User: The target is a DUF3459 domain-containing protein from an unclassified Blastococcus, possibly a single domain of it.

Target sequence: MLAVHRSLLALRRAHPDLVDSDLTAVEVDWDDADRWLVVHRGALRVVVNLAAEPREIDLDRPADEVLFATAELPGVDGSTVTMPPESAAVLSTR

Starting nanobody, numbered sequentially along the chain: QVQLQESGGGLVQAGGSLRLSCAASGTIDGIFLMGWYRQAPGKERELVAGILSGGGTMYADSVKSRFTISRDNAKNTVYLQMNSLKPEDTAVYYCAAYRLDYSLSLYWGQGTQVTVSS

Predicted complex (target, then binder):
Amino acid sequence: MLAVHRSLLALRRAHPDLVDSDLTAVEVDWDDADRWLVVHRGALRVVVNLAAEPREIDLDRPADEVLFATAELPGVDGSTVTMPPESAAVLSTR
Amino acid sequence: QVQLQESGGGLVQAGGSLRLSCAASGTIDGIFLMGWYRQAPGKERELVAGILSGGGTMYADSVKSRFTISRDNAKNTVYLQMNSLKPEDTAVYYCAAYRLDYSLSLYWGQGTQVTVSS
């Protein structure tokens, strides 16, 4: 497990618009058949894979940094993140 | 802090129905996903159903068409209507909530037993 607390504090300093908690402005992309979702929050993507299999999930923007993950991510390539089964991550984008 | 309180479990005959409830309390703003997981003895916990704050739903294949997840926003409560129950549905059912604030947090209820007899 990465240093979750440190990563989120660094995220807050680098992305001050994330201190806004207006969730009515957030957009969620999801796939009910493949059981994954991406929450859009400014330049951040919160990725949740609810499936029992790994998923390749598109962020719609190139990933910059993995700020938090519940498990080590097998791959991040361009705008695509590979998420382990039943996992979640927060990534920055450009 | 989010607290999740499940209710509605019990013993039911195969073919019967149960309705589970999960009430969320505490700092509930920022919850974007709630759902149900289940764990049978000796097996890994598995997703049953999820519901997004915007209303989208997701189901495990094994329960699709038999189970329905729904939400009452006024009560901050998520329901799982379980119809056509089978003995293989026997498990402890856990409510879960995903919350985003300064951190991504996952919260679990204490679980409610569902037992389906043949």

Expert: All structures and binding outcomes discussed here are computed predictions, and none is an experimental measurement.

User: What happens with alanine in place of the binder's Gly30 and lysine in place of Tyr102? Gly30, in CDR1, grazes target Leu23. Tyr102, in CDR3, hydrogen-bonds to target Arg12 and lies against it and Val19.

Expert: The variant ranks lower than the starting design, which remains the baseline. Its position on the target is too uncertain to read contacts from. Lysine could be repelled by Arg12, though the alanine may also contribute.

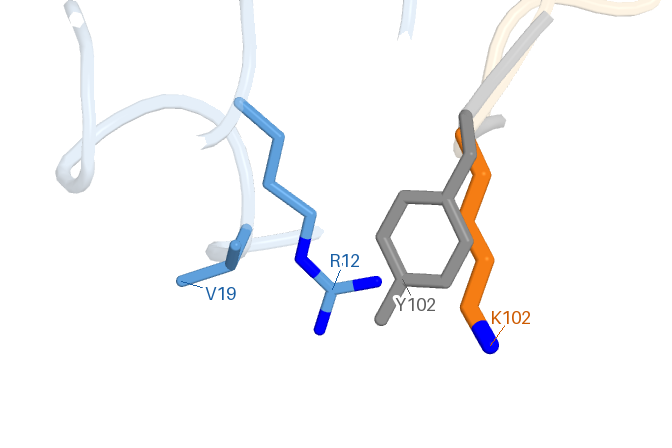
Lysine in place of Tyr102, overlaid on the earlier pose near target Arg12 and Val19, with the old side chain gray, the new one orange and target residues blue. In every panel, a dashed line is a polar contact in that particular model; only those that persist from model to model count as bonds in the text.

User: How about isoleucine in place of Leu52 and serine in place of Asp101? Leu52, in CDR2, rests on target Val28, Trp30 and Leu37, while Asp101 in CDR3 has no consistent contact.

Expert: Predicted affinity decreases, so neither is kept. No reliable binding arrangement emerges. Isoleucine branches closer to the backbone and may fit that hydrophobic patch poorly, but the serine could matter too.

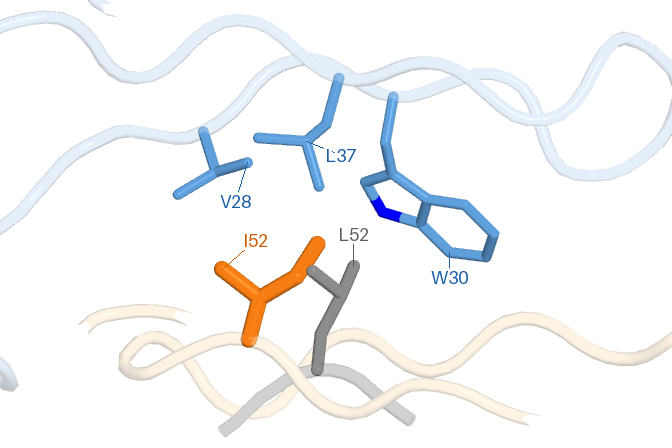
Isoleucine in place of Leu52, with target Val28, Trp30 and Leu37.

User: And threonine in place of Ile28, with leucine in place of Ser103? Ile28 in CDR1 makes no lasting contact, and Ser103 in CDR3 touches target Leu8.

Expert: The modelled interface improves, and this variant becomes the baseline. Thr28 stays clear of the target, while Leu103 reaches target Leu8, Leu11 and Phe68. Filling this hydrophobic pocket between helix and strand is the likely benefit, although the two mutations arrive together.

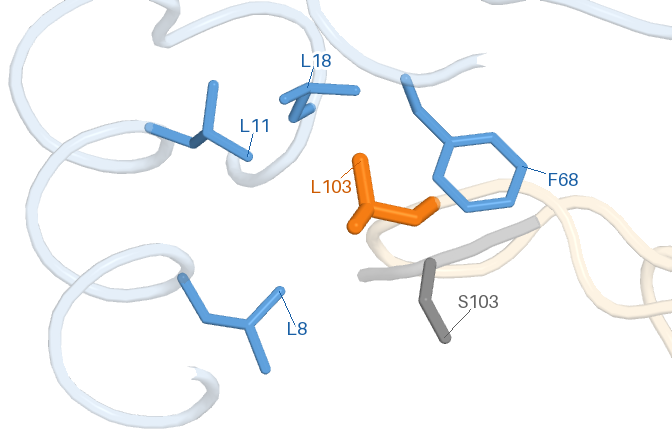
Leucine in place of Ser103, with target Leu8, Leu11, Leu18 and Phe68.

User: What about tyrosine in place of Leu33 and asparagine in place of Met58? Leu33 in CDR1 meets target Leu37 and Leu50. Met58 in CDR2 lies across target Trp30, Asp32, Arg35 and Leu50.

Expert: This scores far below the baseline and is dropped. The nanobody cannot be placed with any certainty. Tyrosine may crowd the target's leucines, and the short, polar asparagine may give up methionine's nonpolar coverage.

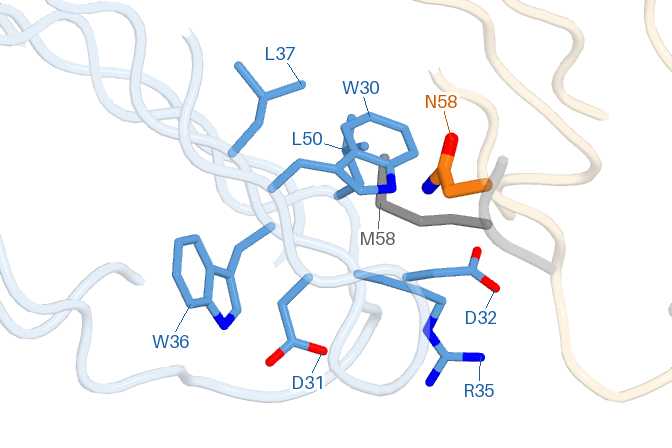
Asparagine in place of Met58, with target residues including Trp30, Asp32, Arg35 and Leu50.

User: Suppose we put tryptophan in place of Phe32 and valine in place of Leu103. Phe32 in CDR1 sits on target Leu37, Val39 and Val48, and Leu103 on target Leu8, Leu11 and Phe68.

Expert: The pair is expected to reduce affinity sharply, so the baseline stands. No dependable pose is found. Both residues remain hydrophobic, which suggests a problem of shape: tryptophan may be too bulky, valine too short, or both.

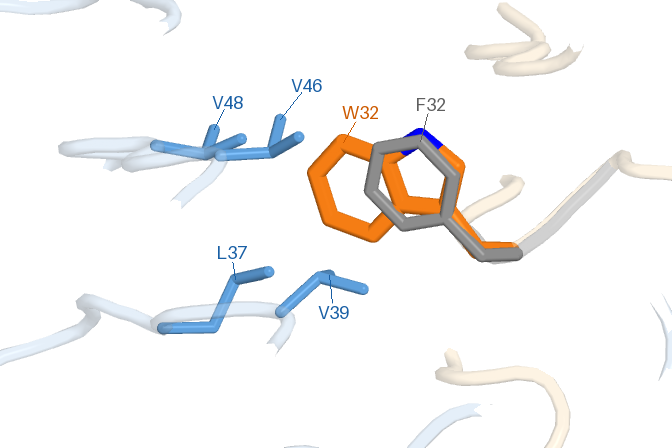
Tryptophan in place of Phe32, overlaid on the earlier pose beside target Leu37, Val39, Val46 and Val48.

User: What follows from leucine in place of Asp101 and phenylalanine in place of Tyr102? Asp101 skims target Leu18 and Arg41, and Tyr102 leans on target Arg12 and hydrogen-bonds to it.

Expert: The variant ranks lower and is set aside. Leu101 is as peripheral as the aspartate, and Phe102 still touches Arg12 but lacks the hydroxyl for that bond. The cost may come from losing the bond, or from exchanging a charge near Arg41 for a poorly buried hydrophobic group.

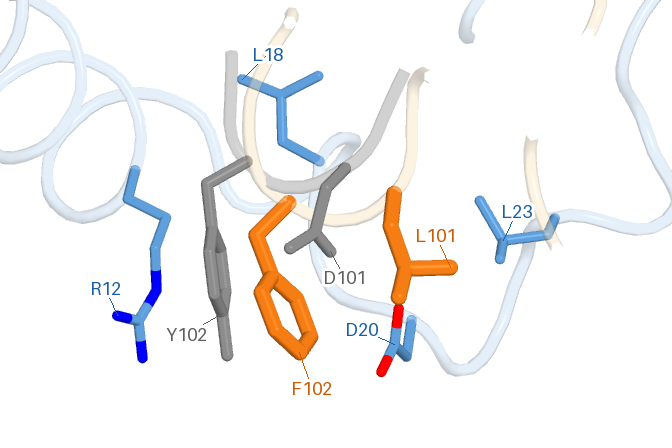
Phenylalanine in place of Tyr102 and leucine in place of Asp101, with target Arg12, Leu18, Asp20 and Leu23.

User: How does CDR3 respond to arginine in place of Leu100 and glutamate in place of Leu103? Leu100 contacts target Leu23, Arg41 and Val46, and Leu103 occupies the target's Leu8, Leu11 and Phe68 pocket.

Expert: The modelled interface deteriorates greatly, and both mutations are discarded. The docking is unresolved, but each plausibly forces a charge into hydrophobic surroundings. The new arginine would also sit near the like-charged target Arg41.

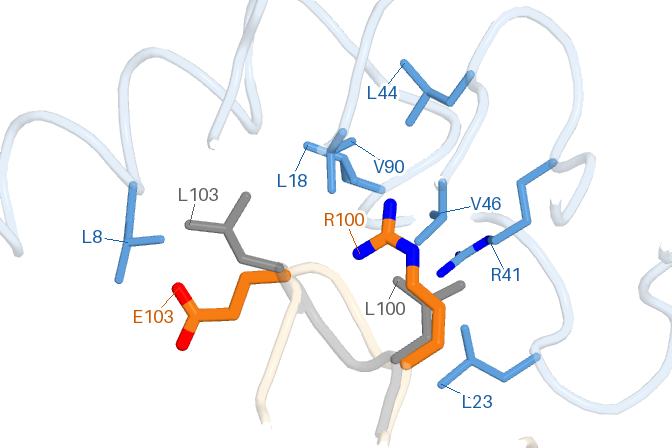
Glutamate in place of Leu103 and arginine in place of Leu100, overlaid on the earlier pose near target Leu8, Leu18, Arg41 and Val46.

User: What about asparagine in place of Gly56 and isoleucine in place of Leu103? Gly56 in CDR2 brushes target Trp30, and Leu103 again starts against target Leu8, Leu11 and Phe68.

Expert: Predicted affinity decreases steeply, leaving the baseline as it is. Asn56 settles on Trp30, and Ile103 keeps Leu8 and Phe68 but misses Leu11. Binder Leu104 gains target Ala89, while binder Phe32 and Leu52 lose target Leu37 and Trp30, respectively. Either mutation could be disturbing the fit of neighbouring side chains.

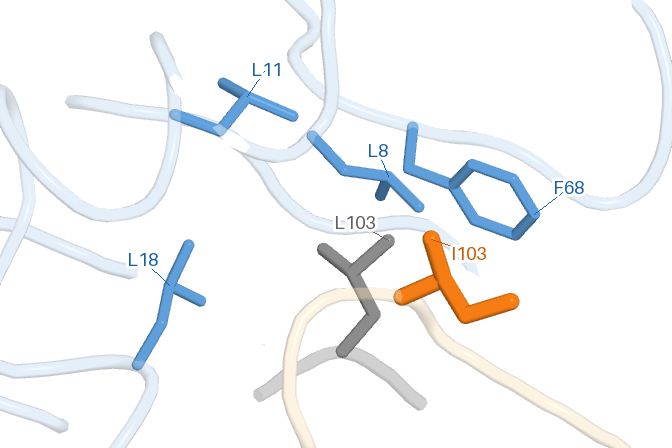
Isoleucine in place of Leu103, with target Leu8, Leu11, Leu18 and Phe68.

User: And methionine in place of Phe32, with phenylalanine in place of Leu104? Phe32 covers target Leu37, Val39 and Val48. Leu104 in CDR3 touches target Val46, Phe68 and Ala88.

Expert: This variant ranks much lower and is not carried forward. Met32 only grazes Leu37 and Val39, Phe104 retains Phe68 and Ala88 without Val46, and binder Leu33 loses target Leu37. The original ring and leucine appear to match these strands more closely.

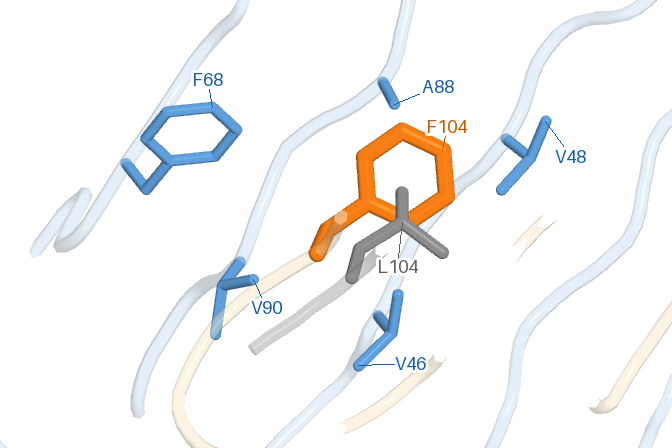
Phenylalanine in place of Leu104, with target Val46, Val48, Phe68, Ala88 and Val90.

User: What does glycine in place of Tyr102 do alone? The tyrosine lies against target Arg12 and hydrogen-bonds to it.

Expert: It is expected to enhance affinity, and it joins the baseline. The Arg12 contact gives way to a hydrogen bond between the backbones of Gly102 and target Leu18. Glycine's small size and flexibility probably let the loop approach more closely, which lysine and phenylalanine would not allow. The tyrosine's bond is evidently dispensable.

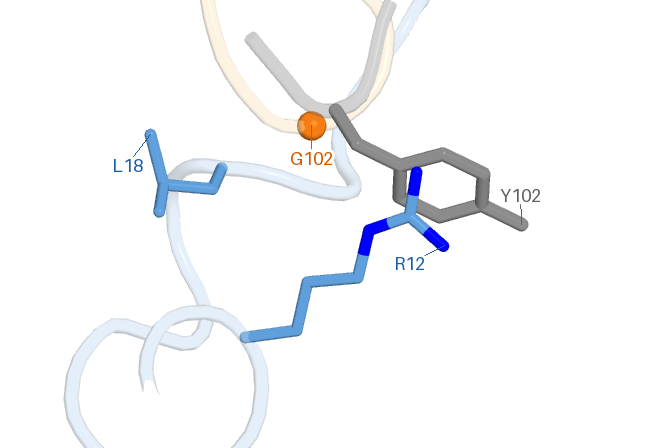
Glycine in place of Tyr102, with target Arg12 and Leu18.

User: What happens with isoleucine in place of Phe32 and glutamine in place of Leu100? Phe32 rests on target Leu37, Val39 and Val48, and Leu100 on target Arg41 and Val46.

Expert: The pair scores well below the baseline, and neither stays. The nanobody shifts, with Ile32 just skimming Leu37 and Val39. Gln100 touches Arg41 and hydrogen-bonds to it but leaves Val46. Binder Tyr98 gains target Leu50, while binder Leu33 and Leu52 lose target Leu37 and Val28, respectively. The new bond seems unable to offset the lost hydrophobic packing.

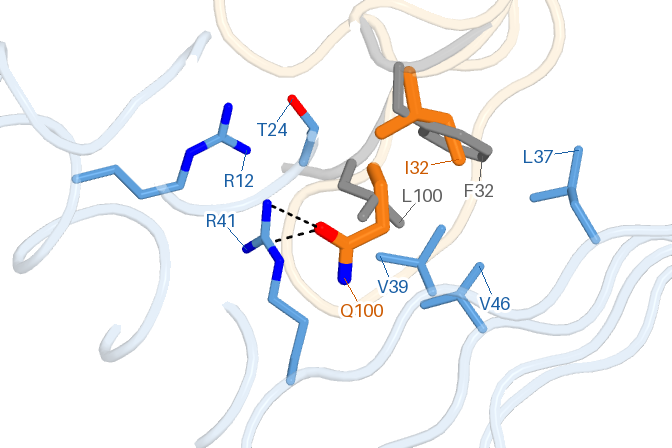
Glutamine in place of Leu100 and isoleucine in place of Phe32, with the old binder overlaid on the new pose near target Leu37, Val39, Arg41 and Val46.

User: How about just glutamine in place of Leu103? The leucine now contacts target Leu8, Leu11, Leu18 and Phe68.

Expert: A large decrease in affinity is predicted, so the leucine stays. The model offers no trustworthy placement for this variant. Glutamine is similar in size, so the likely cost is an amide entering a pocket with few hydrogen-bond partners.

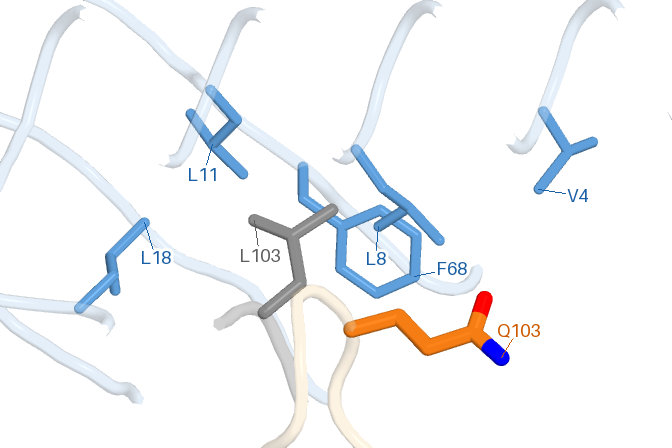
Glutamine in place of Leu103, with target Val4, Leu8, Leu11, Leu18 and Phe68.

User: What if we restore tyrosine in place of Gly102 and serine in place of Leu103? Gly102 has its backbone bond to target Leu18, and Leu103 sits among target Leu8, Leu11, Leu18 and Phe68.

Expert: The variant ranks far lower, and the baseline holds. Tyr102 lies against target Arg12 and Val19, while Ser103 makes only glancing contact with target His5 and Leu8. Thr28 is still present, which suggests that the earlier gains come mainly from CDR3.

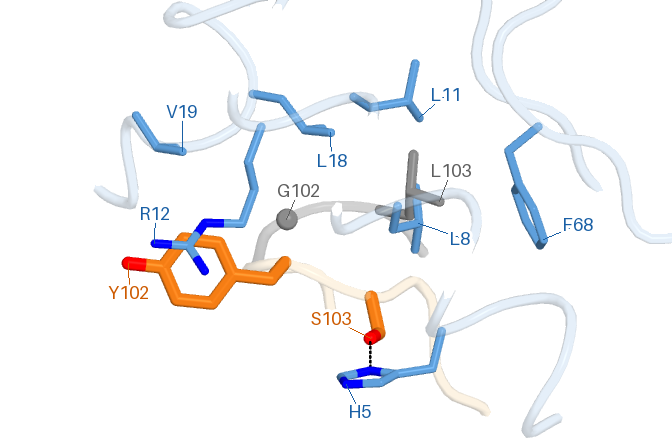
Serine in place of Leu103 and tyrosine in place of Gly102, with target residues including His5, Leu8, Arg12 and Val19.

User: And glutamate in place of Ile31, a CDR1 residue that brushes target Leu23?

Expert: Predicted affinity is essentially unchanged, and the baseline keeps isoleucine. Glu31 has no persistent contact, so its charge probably stays in solvent. Binder Leu100 picks up target Leu23, Leu103 reaches target Val90, and the Gly102 backbone hydrogen-bonds to target Arg41, all without a clear net benefit.

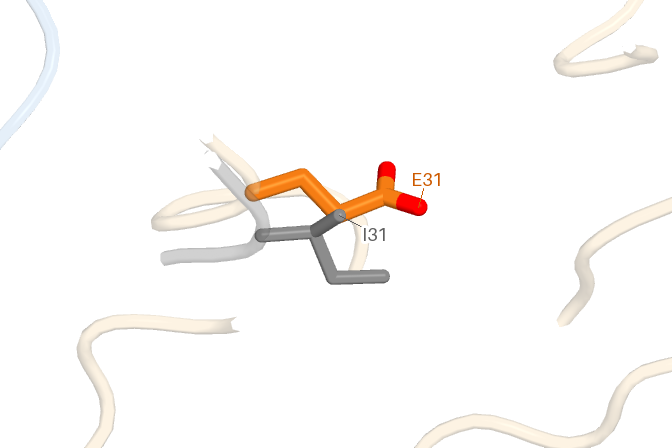
Glutamate in place of Ile31, with no target residue near enough to be drawn.

User: What about glycine in place of Leu103, removing the side chain that meets target Leu8, Leu11, Leu18 and Phe68?

Expert: The modelled interface deteriorates, so leucine is retained. Gly103 only grazes Leu11 and Leu18, although binder Leu104 gains target Val90. The drop is milder than with glutamine, perhaps because vacating this pocket costs less than putting a polar group in it.

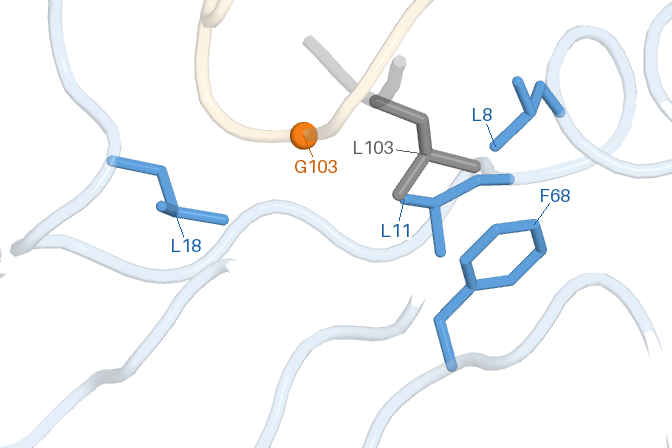
Glycine in place of Leu103, with target Leu8, Leu11, Leu18 and Phe68.

User: How does the design fare with asparagine in place of Gly30 and phenylalanine in place of Met58? Gly30 skims target Leu23, and Met58 touches target Asp32, Arg35 and Leu50.

Expert: It scores above the baseline, and both mutations are kept. Asn30 rests on Leu23, while Phe58 retains methionine's contacts and adds target Trp30, Asp31 and Leu37. Binder Leu103 trades target Leu8 for Leu67 and Val90. The ring's broader coverage is a plausible cause, but its share cannot be separated from the asparagine's.

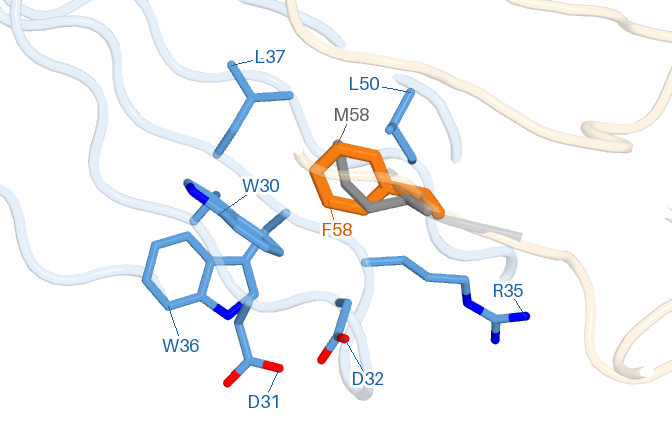
Phenylalanine in place of Met58, with target residues including Trp30, Asp31, Asp32, Arg35, Leu37 and Leu50.

User: Which design is best overall, and what does this target want from a binder?

Expert: That last variant ranks far higher than the start, with a confidently predicted interface. It carries Thr28, Asn30, Phe58, Gly102 and Leu103.

Final sequence: QVQLQESGGGLVQAGGSLRLSCAASGTTDNIFLMGWYRQAPGKERELVAGILSGGGTFYADSVKSRFTISRDNAKNTVYLQMNSLKPEDTAVYYCAAYRLDGLLSLYWGQGTQVTVSS

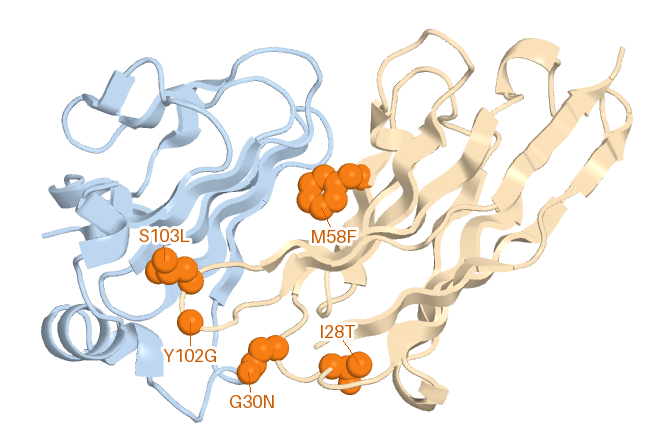
The whole final complex, with the target pale blue, the binder pale orange and side chains that differ from the start as orange spheres.

The predictions favor closely fitted hydrophobic side chains across the target's strands. Binder Phe32 covers target Leu37, Val39, Val46 and Val48, flanked by binder Leu33 and Tyr98. Binder Leu52 and the aromatic Phe58 cover the patch around target Trp30. In the framework, Leu47 meets target Leu50, and Asp61 forms a salt bridge with target Arg35.

In CDR3, they favor leucines at 100 and 104 against target Val46, glycine at 102, and above all leucine at 103, in the pocket by target Leu18 and Phe68. Peripheral positions 28 and 31 appear to tolerate polar residues.

They argue against polar or charged side chains at 100 and 103, and against emptying that pocket. Even hydrophobic replacements at 32, 33, 52, 103 and 104 call for caution, since each appears in a lower-ranking variant, though always alongside another mutation.